The starting design is an antibody Fv, a heavy and a light variable domain, set against a DUF3297 family protein from a Betaproteobacteria bacterium. The modelling does not settle on where it sits on this target. All structures and binding effects here are computed estimates, and only experiments could confirm them.

Target: MTEPTEKPALPDHLSADPRSPHHHPAIFEHDIGIRLNDKERNDVEEYCISEGWVKVPVGNSRDRKGNPLTIKLKGKVEAYYR

Starting Fv: VH: QVQLVQSGAEVKKPGESVKVSCKASGYGSLGNRIHWVRQAPGQGLEWMGWINLNGGYTQYNEKFKGRVTITADKSTSTAYMELSSLRSEDTAVYYCARGGWELSYWGQGTTVTVSS VL: DIQMTQSPSSLSASVGDRVTITCKASQNIDKYLAWYQQKPGKAPKLLISSASTLRSGVPSRFSGSGSGTDFTLTISSLQPEDFATYFCQQAYRYSSTFGQGTKVEIK

Predicted starting complex, target first:
Amino acid sequence: MTEPTEKPALPDHLSADPRSPHHHPAIFEHDIGIRLNDKERNDVEEYCISEGWVKVPVGNSRDRKGNPLTIKLKGKVEAYYR
Amino acid sequence: QVQLVQSGAEVKKPGESVKVSCKASGYGSLGNRIHWVRQAPGQGLEWMGWINLNGGYTQYNEKFKGRVTITADKSTSTAYMELSSLRSEDTAVYYCARGGWELSYWGQGTTVTVSS
Amino acid sequence: DIQMTQSPSSLSASVGDRVTITCKASQNIDKYLAWYQQKPGKAPKLLISSASTLRSGVPSRFSGSGSGTDFTLTISSLQPEDFATYFCQQAYRYSSTFGQGTKVEIK
């Protein structure tokens, strides 16, 4: 049985977009949980704990680069490995 | 651990529809989508589309957009792919895979055979 | 759409050989290319992210290089378990596309 590498510390700012400077591929080898205001969310594309927001998709809409459009939802952000 | 378990093999006739399920355990919260990718015998991988399990948002390969429907049941962490108006060319192994843009986890595959 | 073209379509090699597989994108995809290994009857396995970053558990004999439109997967000393089909995939847009695959067979 092959196990994943040691879990890196979860950063303050993390993006699922591989083109983002806040993307860290090693983290995405693991399951990550996100809470906003103590409530679990399963649709987060990006978070920042210190600034207190998450980005979530807006329907099936796309930006000019073809990526899903997102909006920021503000609040207390917690990130953890599941 | 992330695991994707797909429904069993299907044999269909041309003109029928098939619906394949993909149950995800170890579901994550960040950048997770369920993709569907098929592989005809002796051929390469062909991306069909993805769904975000929580919000139900989808993206389809234009080639399949009129015939494929991807849905999800958040309460069971299960995604579904339904392909309608089947043709013999749709004979393939259908995979579900989890990831954002890269496909980190794959189901075992579901063989769909379309024959007269 | 972004088309991904692999070469060769197949190759025969012996254990210990250096194997090189190339992948060409129809437009600039920066470094956002992934490599997969697929053995018969099995689902693909993600080997390399972002052109050159090995996934955990992937042997160091695998390496990837390139950016823009031209990418290379290299196996420095082929092992028996490496006989498989290899696919590239652009991870630049969410509407993903794969190369047609390269089958590596035992000589």

Residues are numbered sequentially along each chain, not by an antibody scheme. Each candidate is compared with the template, the best design up to that point.

## Candidate 1: heavy G31V and Y57I

Heavy G31V in CDR-H1 and heavy Y57I in CDR-H2 together underperform in silico. Both install β-branched hydrophobic side chains, but neither this candidate nor the start has a dependable placement, so contacts cannot explain the result. The start remains the template.

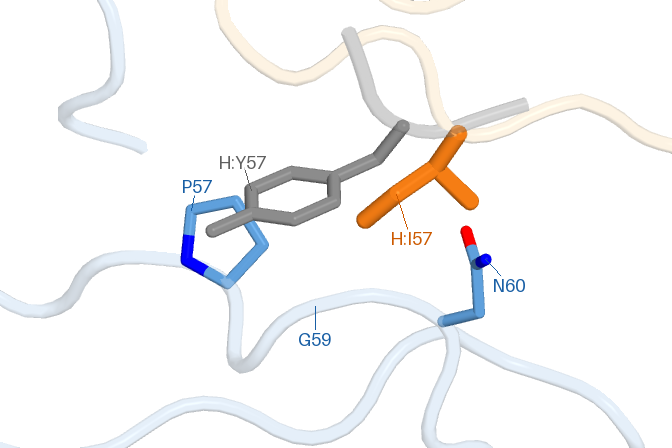
Heavy Y57I near target P57, G59 and N60, with the old side chain gray, the new one orange and target residues blue. Throughout, dashed lines are the polar contacts of just the one model drawn; some don't hold up in repeat predictions, and the text doesn't count them.

## Candidate 2: heavy L30I and G100P

With heavy L30I in CDR-H1 and heavy G100P in CDR-H3, the design is expected to be a stronger binder. A defined interface now appears. Heavy I30 nestles among target L14, F28, I32, V44, E45 and Y47, a largely hydrophobic patch, while heavy P100 rests against target H23 and F28. Isoleucine may fit the patch better, and proline may stiffen its loop, but their contributions cannot be separated. Both enter the template.

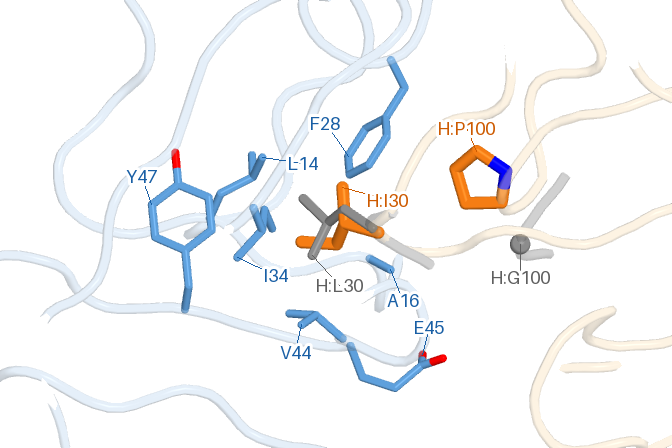
Heavy L30I and G100P with target L14, F28, I34, V44 and Y47 among the residues drawn.

## Candidate 3: heavy S29Y

The predicted effect of heavy S29Y, in CDR-H1, is negative. The serine lies against target G33 and I34, pairs backbone to backbone with target I32 and V44, and hydrogen-bonds to target R82 and the backbones of I32 and R41. Tyrosine only grazes target D31, I32 and V44, and neighboring heavy I30 loses its packing on target I32. The ring is probably too bulky for this close approach. Serine stays.

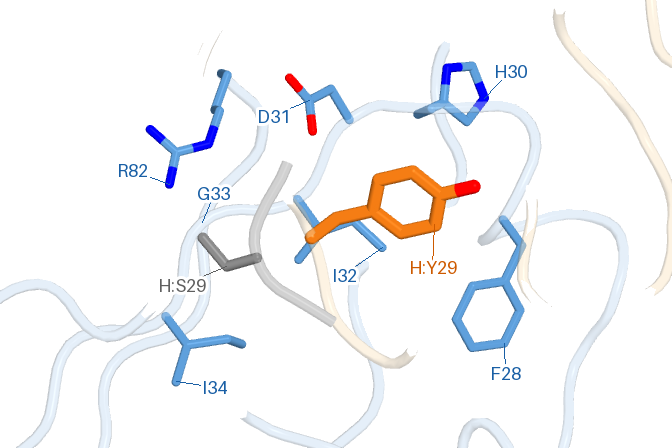
Heavy S29Y beside target D31, I32, G33, I34 and R82.

## Candidate 4: light T53Y

Light T53Y, in CDR-L2, outperforms the template in silico. Threonine makes no lasting contact, whereas tyrosine reaches a target helix, lying against P25, A26 and E29 and hydrogen-bonding to E29. Its ring suits the small nonpolar side chains there, and its hydroxyl suits the carboxylate. Some CDR-H1 contacts also rearrange, but the new helix contact is the likeliest explanation. The change is kept.

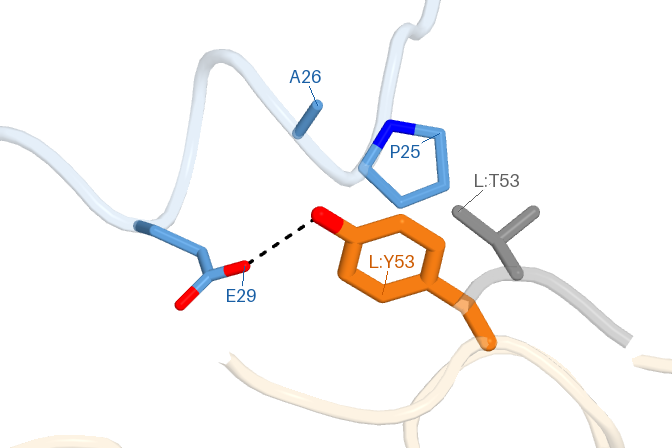
Light T53Y facing target P25, A26 and E29.

## Candidate 5: heavy I30M and Y105T, light L54N and Y94K

Combining heavy I30M, heavy Y105T, light L54N and light Y94K is expected to hurt. Methionine fills much the same patch as isoleucine. In CDR-H3, heavy T105 gives up the tyrosine's faint contact with target E29 and D31, while light position 54 stays marginal. In CDR-L3, light K94 touches target G66 instead of N67 and P68, and elsewhere heavy Q59 loses its hydrogen bond to target R62. Removing the aromatic rings may be the cost, though no change is tested alone. None is kept.

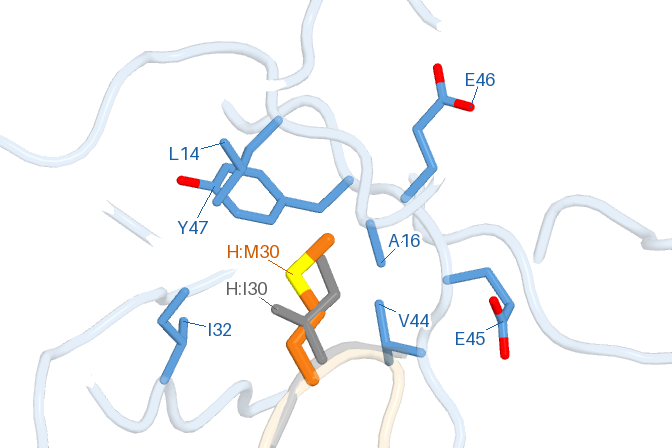
Heavy I30M among target L14, I32, V44, E46 and Y47.

## Candidate 6: light Y53G

Light Y53G is expected to give a much weaker binder. Glycine loses all of the tyrosine's contact with target P25, A26 and E29. Backbone hydrogen bonds disappear elsewhere too: light S56 to target E29, light Y92 to target R19, and heavy I30 to target I32. This suggests that the tyrosine helps steady the wider interface, and it stays.

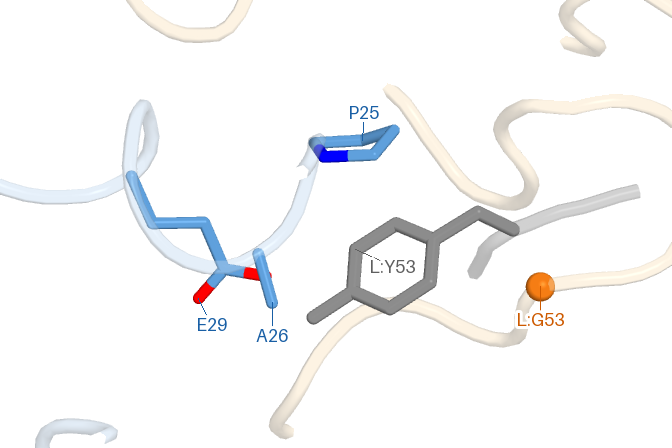
Light Y53G opposite target P25, A26 and E29.

## Candidate 7: light Y32K and Y92W

Light Y32K in CDR-L1 and light Y92W in CDR-L3 leave predicted binding about the same. Both tyrosines meet a target loop. Lysine still touches target P18 and adds a hydrogen bond to its backbone, but lets go of R19. Tryptophan keeps the packing on target R19 without the backbone hydrogen bond. Gains and losses may cancel, and the template is unchanged.

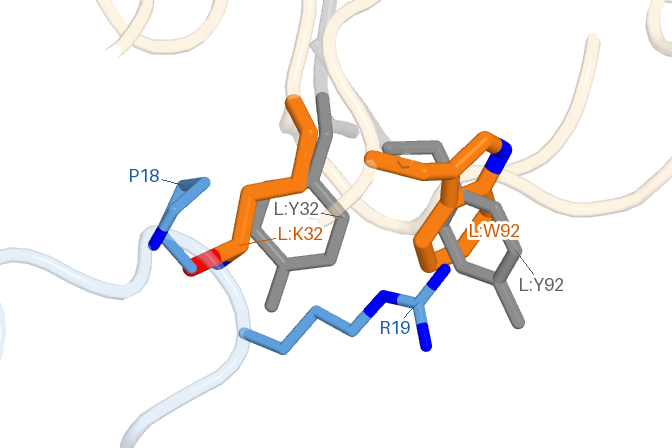
Light Y32K and Y92W at target P18 and R19.

## Candidate 8: heavy G31H and R98G

The pair heavy G31H and heavy R98G underperforms badly in silico. In the template, heavy G31 pairs with the backbone of target V44, and heavy R98 in CDR-H3 forms a salt bridge with target D31. The candidate no longer docks in a dependable way. Crowding the strand or removing the charge pair could each be responsible. Both changes are dropped.

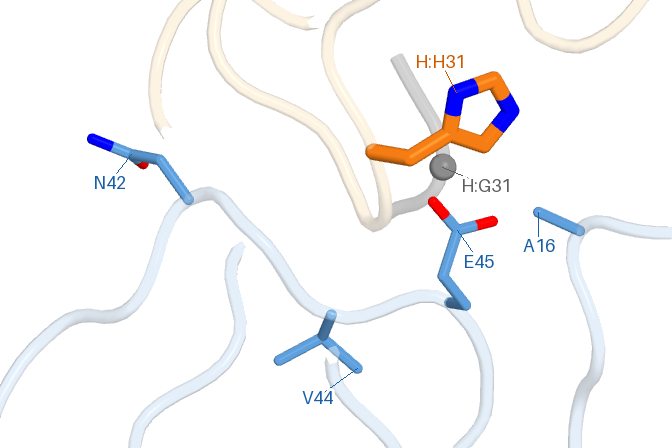
Heavy G31H near target A16, N42, V44 and E45.

## Candidate 9: light Y53H

Light Y53H is expected to hurt, though less than glycine does. Histidine keeps the hydrogen bond to target E29 and the contact with A26, but no longer packs against P25 or E29. Heavy T58 also loses its backbone hydrogen bond to target R62. The order of tyrosine, histidine and glycine suggests that covering the helix matters in addition to the hydrogen bond. Tyrosine is retained.

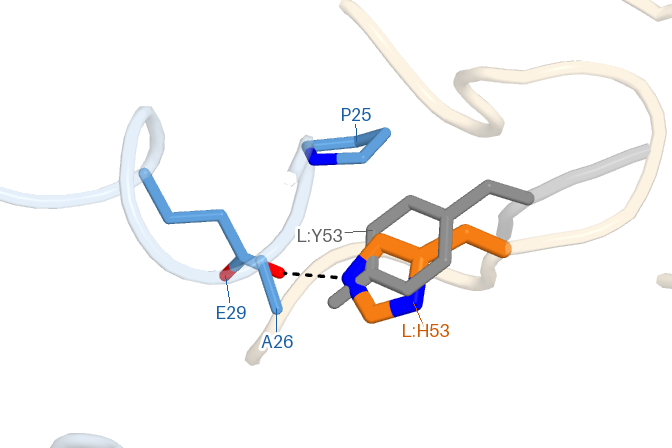
Light Y53H alongside target P25, A26 and E29.

## Candidate 10: heavy G31S and light Y32W

For heavy G31S with light Y32W, the predicted effect is strongly negative. The template's contacts, heavy G31 with the target V44 backbone and light Y32 with target P18 and R19, give way to an uncertain placement. Either larger residue could be at fault. Every replacement of heavy G31 so far has fared worse, but always in company, so a need for glycine is only an inference. The template stands.

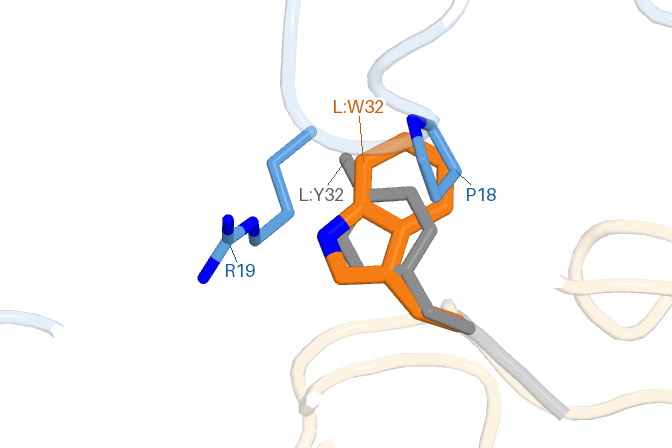
Light Y32W beside target P18 and R19.

## Candidate 11: heavy G28T and Y57F

Heavy G28T in CDR-H1 and heavy Y57F in CDR-H2 are together expected to help. Threonine trades glycine's backbone hydrogen bond to target R82 for packing on target D31 and a hydrogen bond to the target I32 backbone. Heavy Y27 now hydrogen-bonds to target R82, and backbone pairing with target I32 passes from heavy I30 to S29. Phenylalanine keeps the ring against target N60, R62 and P68, losing the G59 contact and the hydrogen bond to R62. The hydroxyl thus looks dispensable, although neither change can claim the gain alone. Both are carried forward.

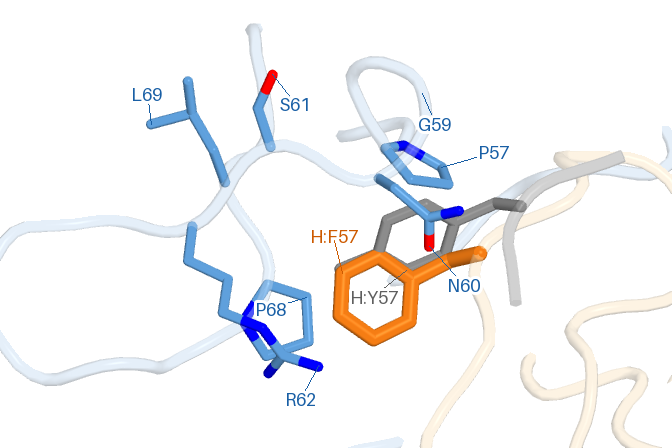
Heavy Y57F against the target loop that includes N60, R62 and P68.

## Candidate 12: heavy R33Y and E102Q

Heavy R33Y in CDR-H1 with heavy E102Q in CDR-H3 performs about level with the template in silico. The arginine's salt bridge to target E45 becomes a tyrosine hydrogen bond, and glutamine touches target P25 instead of bonding to H23. Heavy W101 gains a hydrogen bond to the target A16 backbone, while light Y53 loses its P25 packing and E29 hydrogen bond on the target helix. These exchanges seem to balance, and the pair is not adopted here.

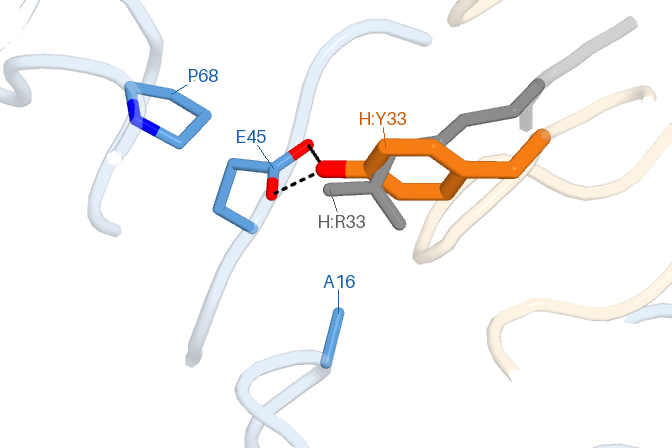
Heavy R33Y with target A16, E45 and P68.

## Candidate 13: heavy I30Y and light Y53R

A far weaker binder is expected from heavy I30Y with light Y53R. The template's hold on both the hydrophobic patch and the helix is altered, and no reliable arrangement emerges. Tyrosine may overfill the space around target L14, I32 and V44. Arginine could pair with target E29, but lacks a ring to cover P25 and A26. Blame cannot be divided, and neither change is kept.

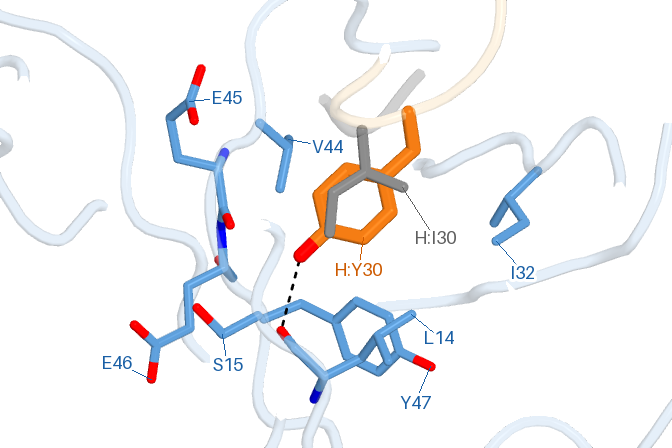
Heavy I30Y amid target L14, I32, V44, E45 and Y47.

## Candidate 14: heavy R33Y and E102Q, light D30N and Y32V

Heavy R33Y and E102Q, joined by light D30N and Y32V in CDR-L1, outperform the template in silico. Heavy Y33 replaces the salt bridge by both hydrogen-bonding to and packing on target E45, while heavy Q102 merely brushes the target. Light position 30 makes no stable contact before or after. Light V32 keeps target P18 and releases R19, which light Y94 picks up.

Since the heavy pair alone is neutral, the light changes appear to tip the balance. The contacts do not show why, especially as heavy G31 loses its pairing with target V44 and light R55 its salt bridge to target E29. All four changes join the template.

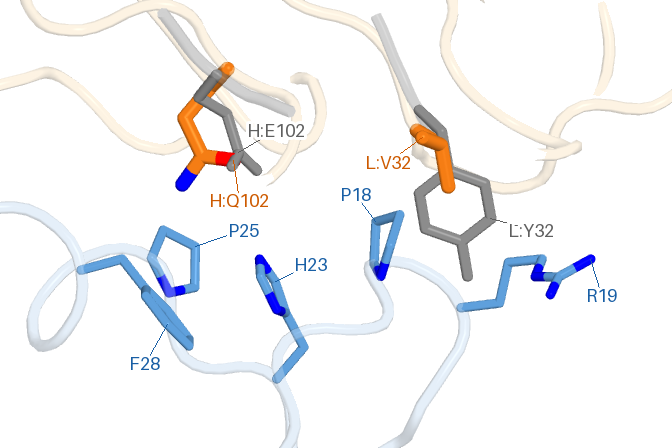
Light Y32V and heavy E102Q with target P18, R19, H23, P25 and F28.

## Candidate 15: heavy G55S and light A91Y

The predicted effect of heavy G55S in CDR-H2 and light A91Y in CDR-L3 is positive. Serine reaches target P57, where glycine has no lasting contact, and tyrosine packs on target P18, which alanine hardly reaches. Aromatic rings often sit well on proline. Heavy W101 exchanges its hydrogen bond to target H23 for one to the A16 backbone, and heavy Q102 takes over H23. Better coverage of the prolines plausibly contributes, and both changes are kept.

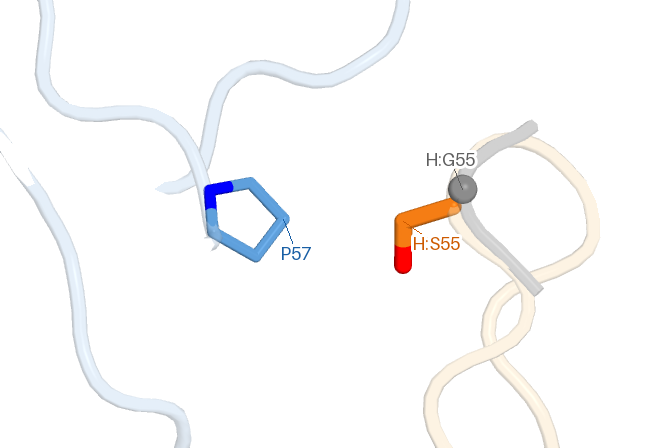
Heavy G55S next to target P57.

## What the target favors

Candidate 15 is the best design overall. It is expected to be a far stronger binder than the start, and its modelled interface is well defined.

Final Fv: VH: QVQLVQSGAEVKKPGESVKVSCKASGYTSIGNYIHWVRQAPGQGLEWMGWINLNSGFTQYNEKFKGRVTITADKSTSTAYMELSSLRSEDTAVYYCARGPWQLSYWGQGTTVTVSS VL: DIQMTQSPSSLSASVGDRVTITCKASQNINKVLAWYQQKPGKAPKLLISSASYLRSGVPSRFSGSGSGTDFTLTISSLQPEDFATYFCQQYYRYSSTFGQGTKVEIK

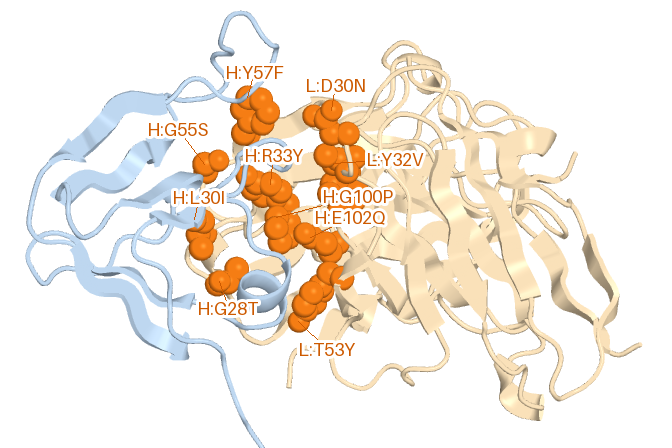
The whole final complex, with the target pale blue, the binder pale orange and side chains that differ from the start as orange spheres.

The predictions favor a CDR-H1 that fits closely against the target's strands. Small, polar heavy S29 pairs with the backbones of target I32 and V44, heavy T28 hydrogen-bonds alongside, and aliphatic heavy I30 fills the hydrophobic patch. Nearby, heavy P100 meets target F28, heavy R98 supplies a positive charge for target D31, and heavy Y33 and N52 hydrogen-bond to target E45.

Around this core, the predictions favor aromatic rings on proline-bearing surfaces: light Y53 at target P25, light Y91 and heavy W101 at target P18, and heavy F57 and light Y94 at target P68. Light Y53 has the firmest support, since it is varied alone, and it seems to need both a broad ring and a hydrogen-bonding group for target E29.

The clearest things to avoid are a bulky ring at heavy 29 and a smaller residue at light 53. With less certainty, because these changes come in combinations, the predictions also disfavor replacing heavy G31, removing heavy R98, or putting methionine or tyrosine at heavy 30.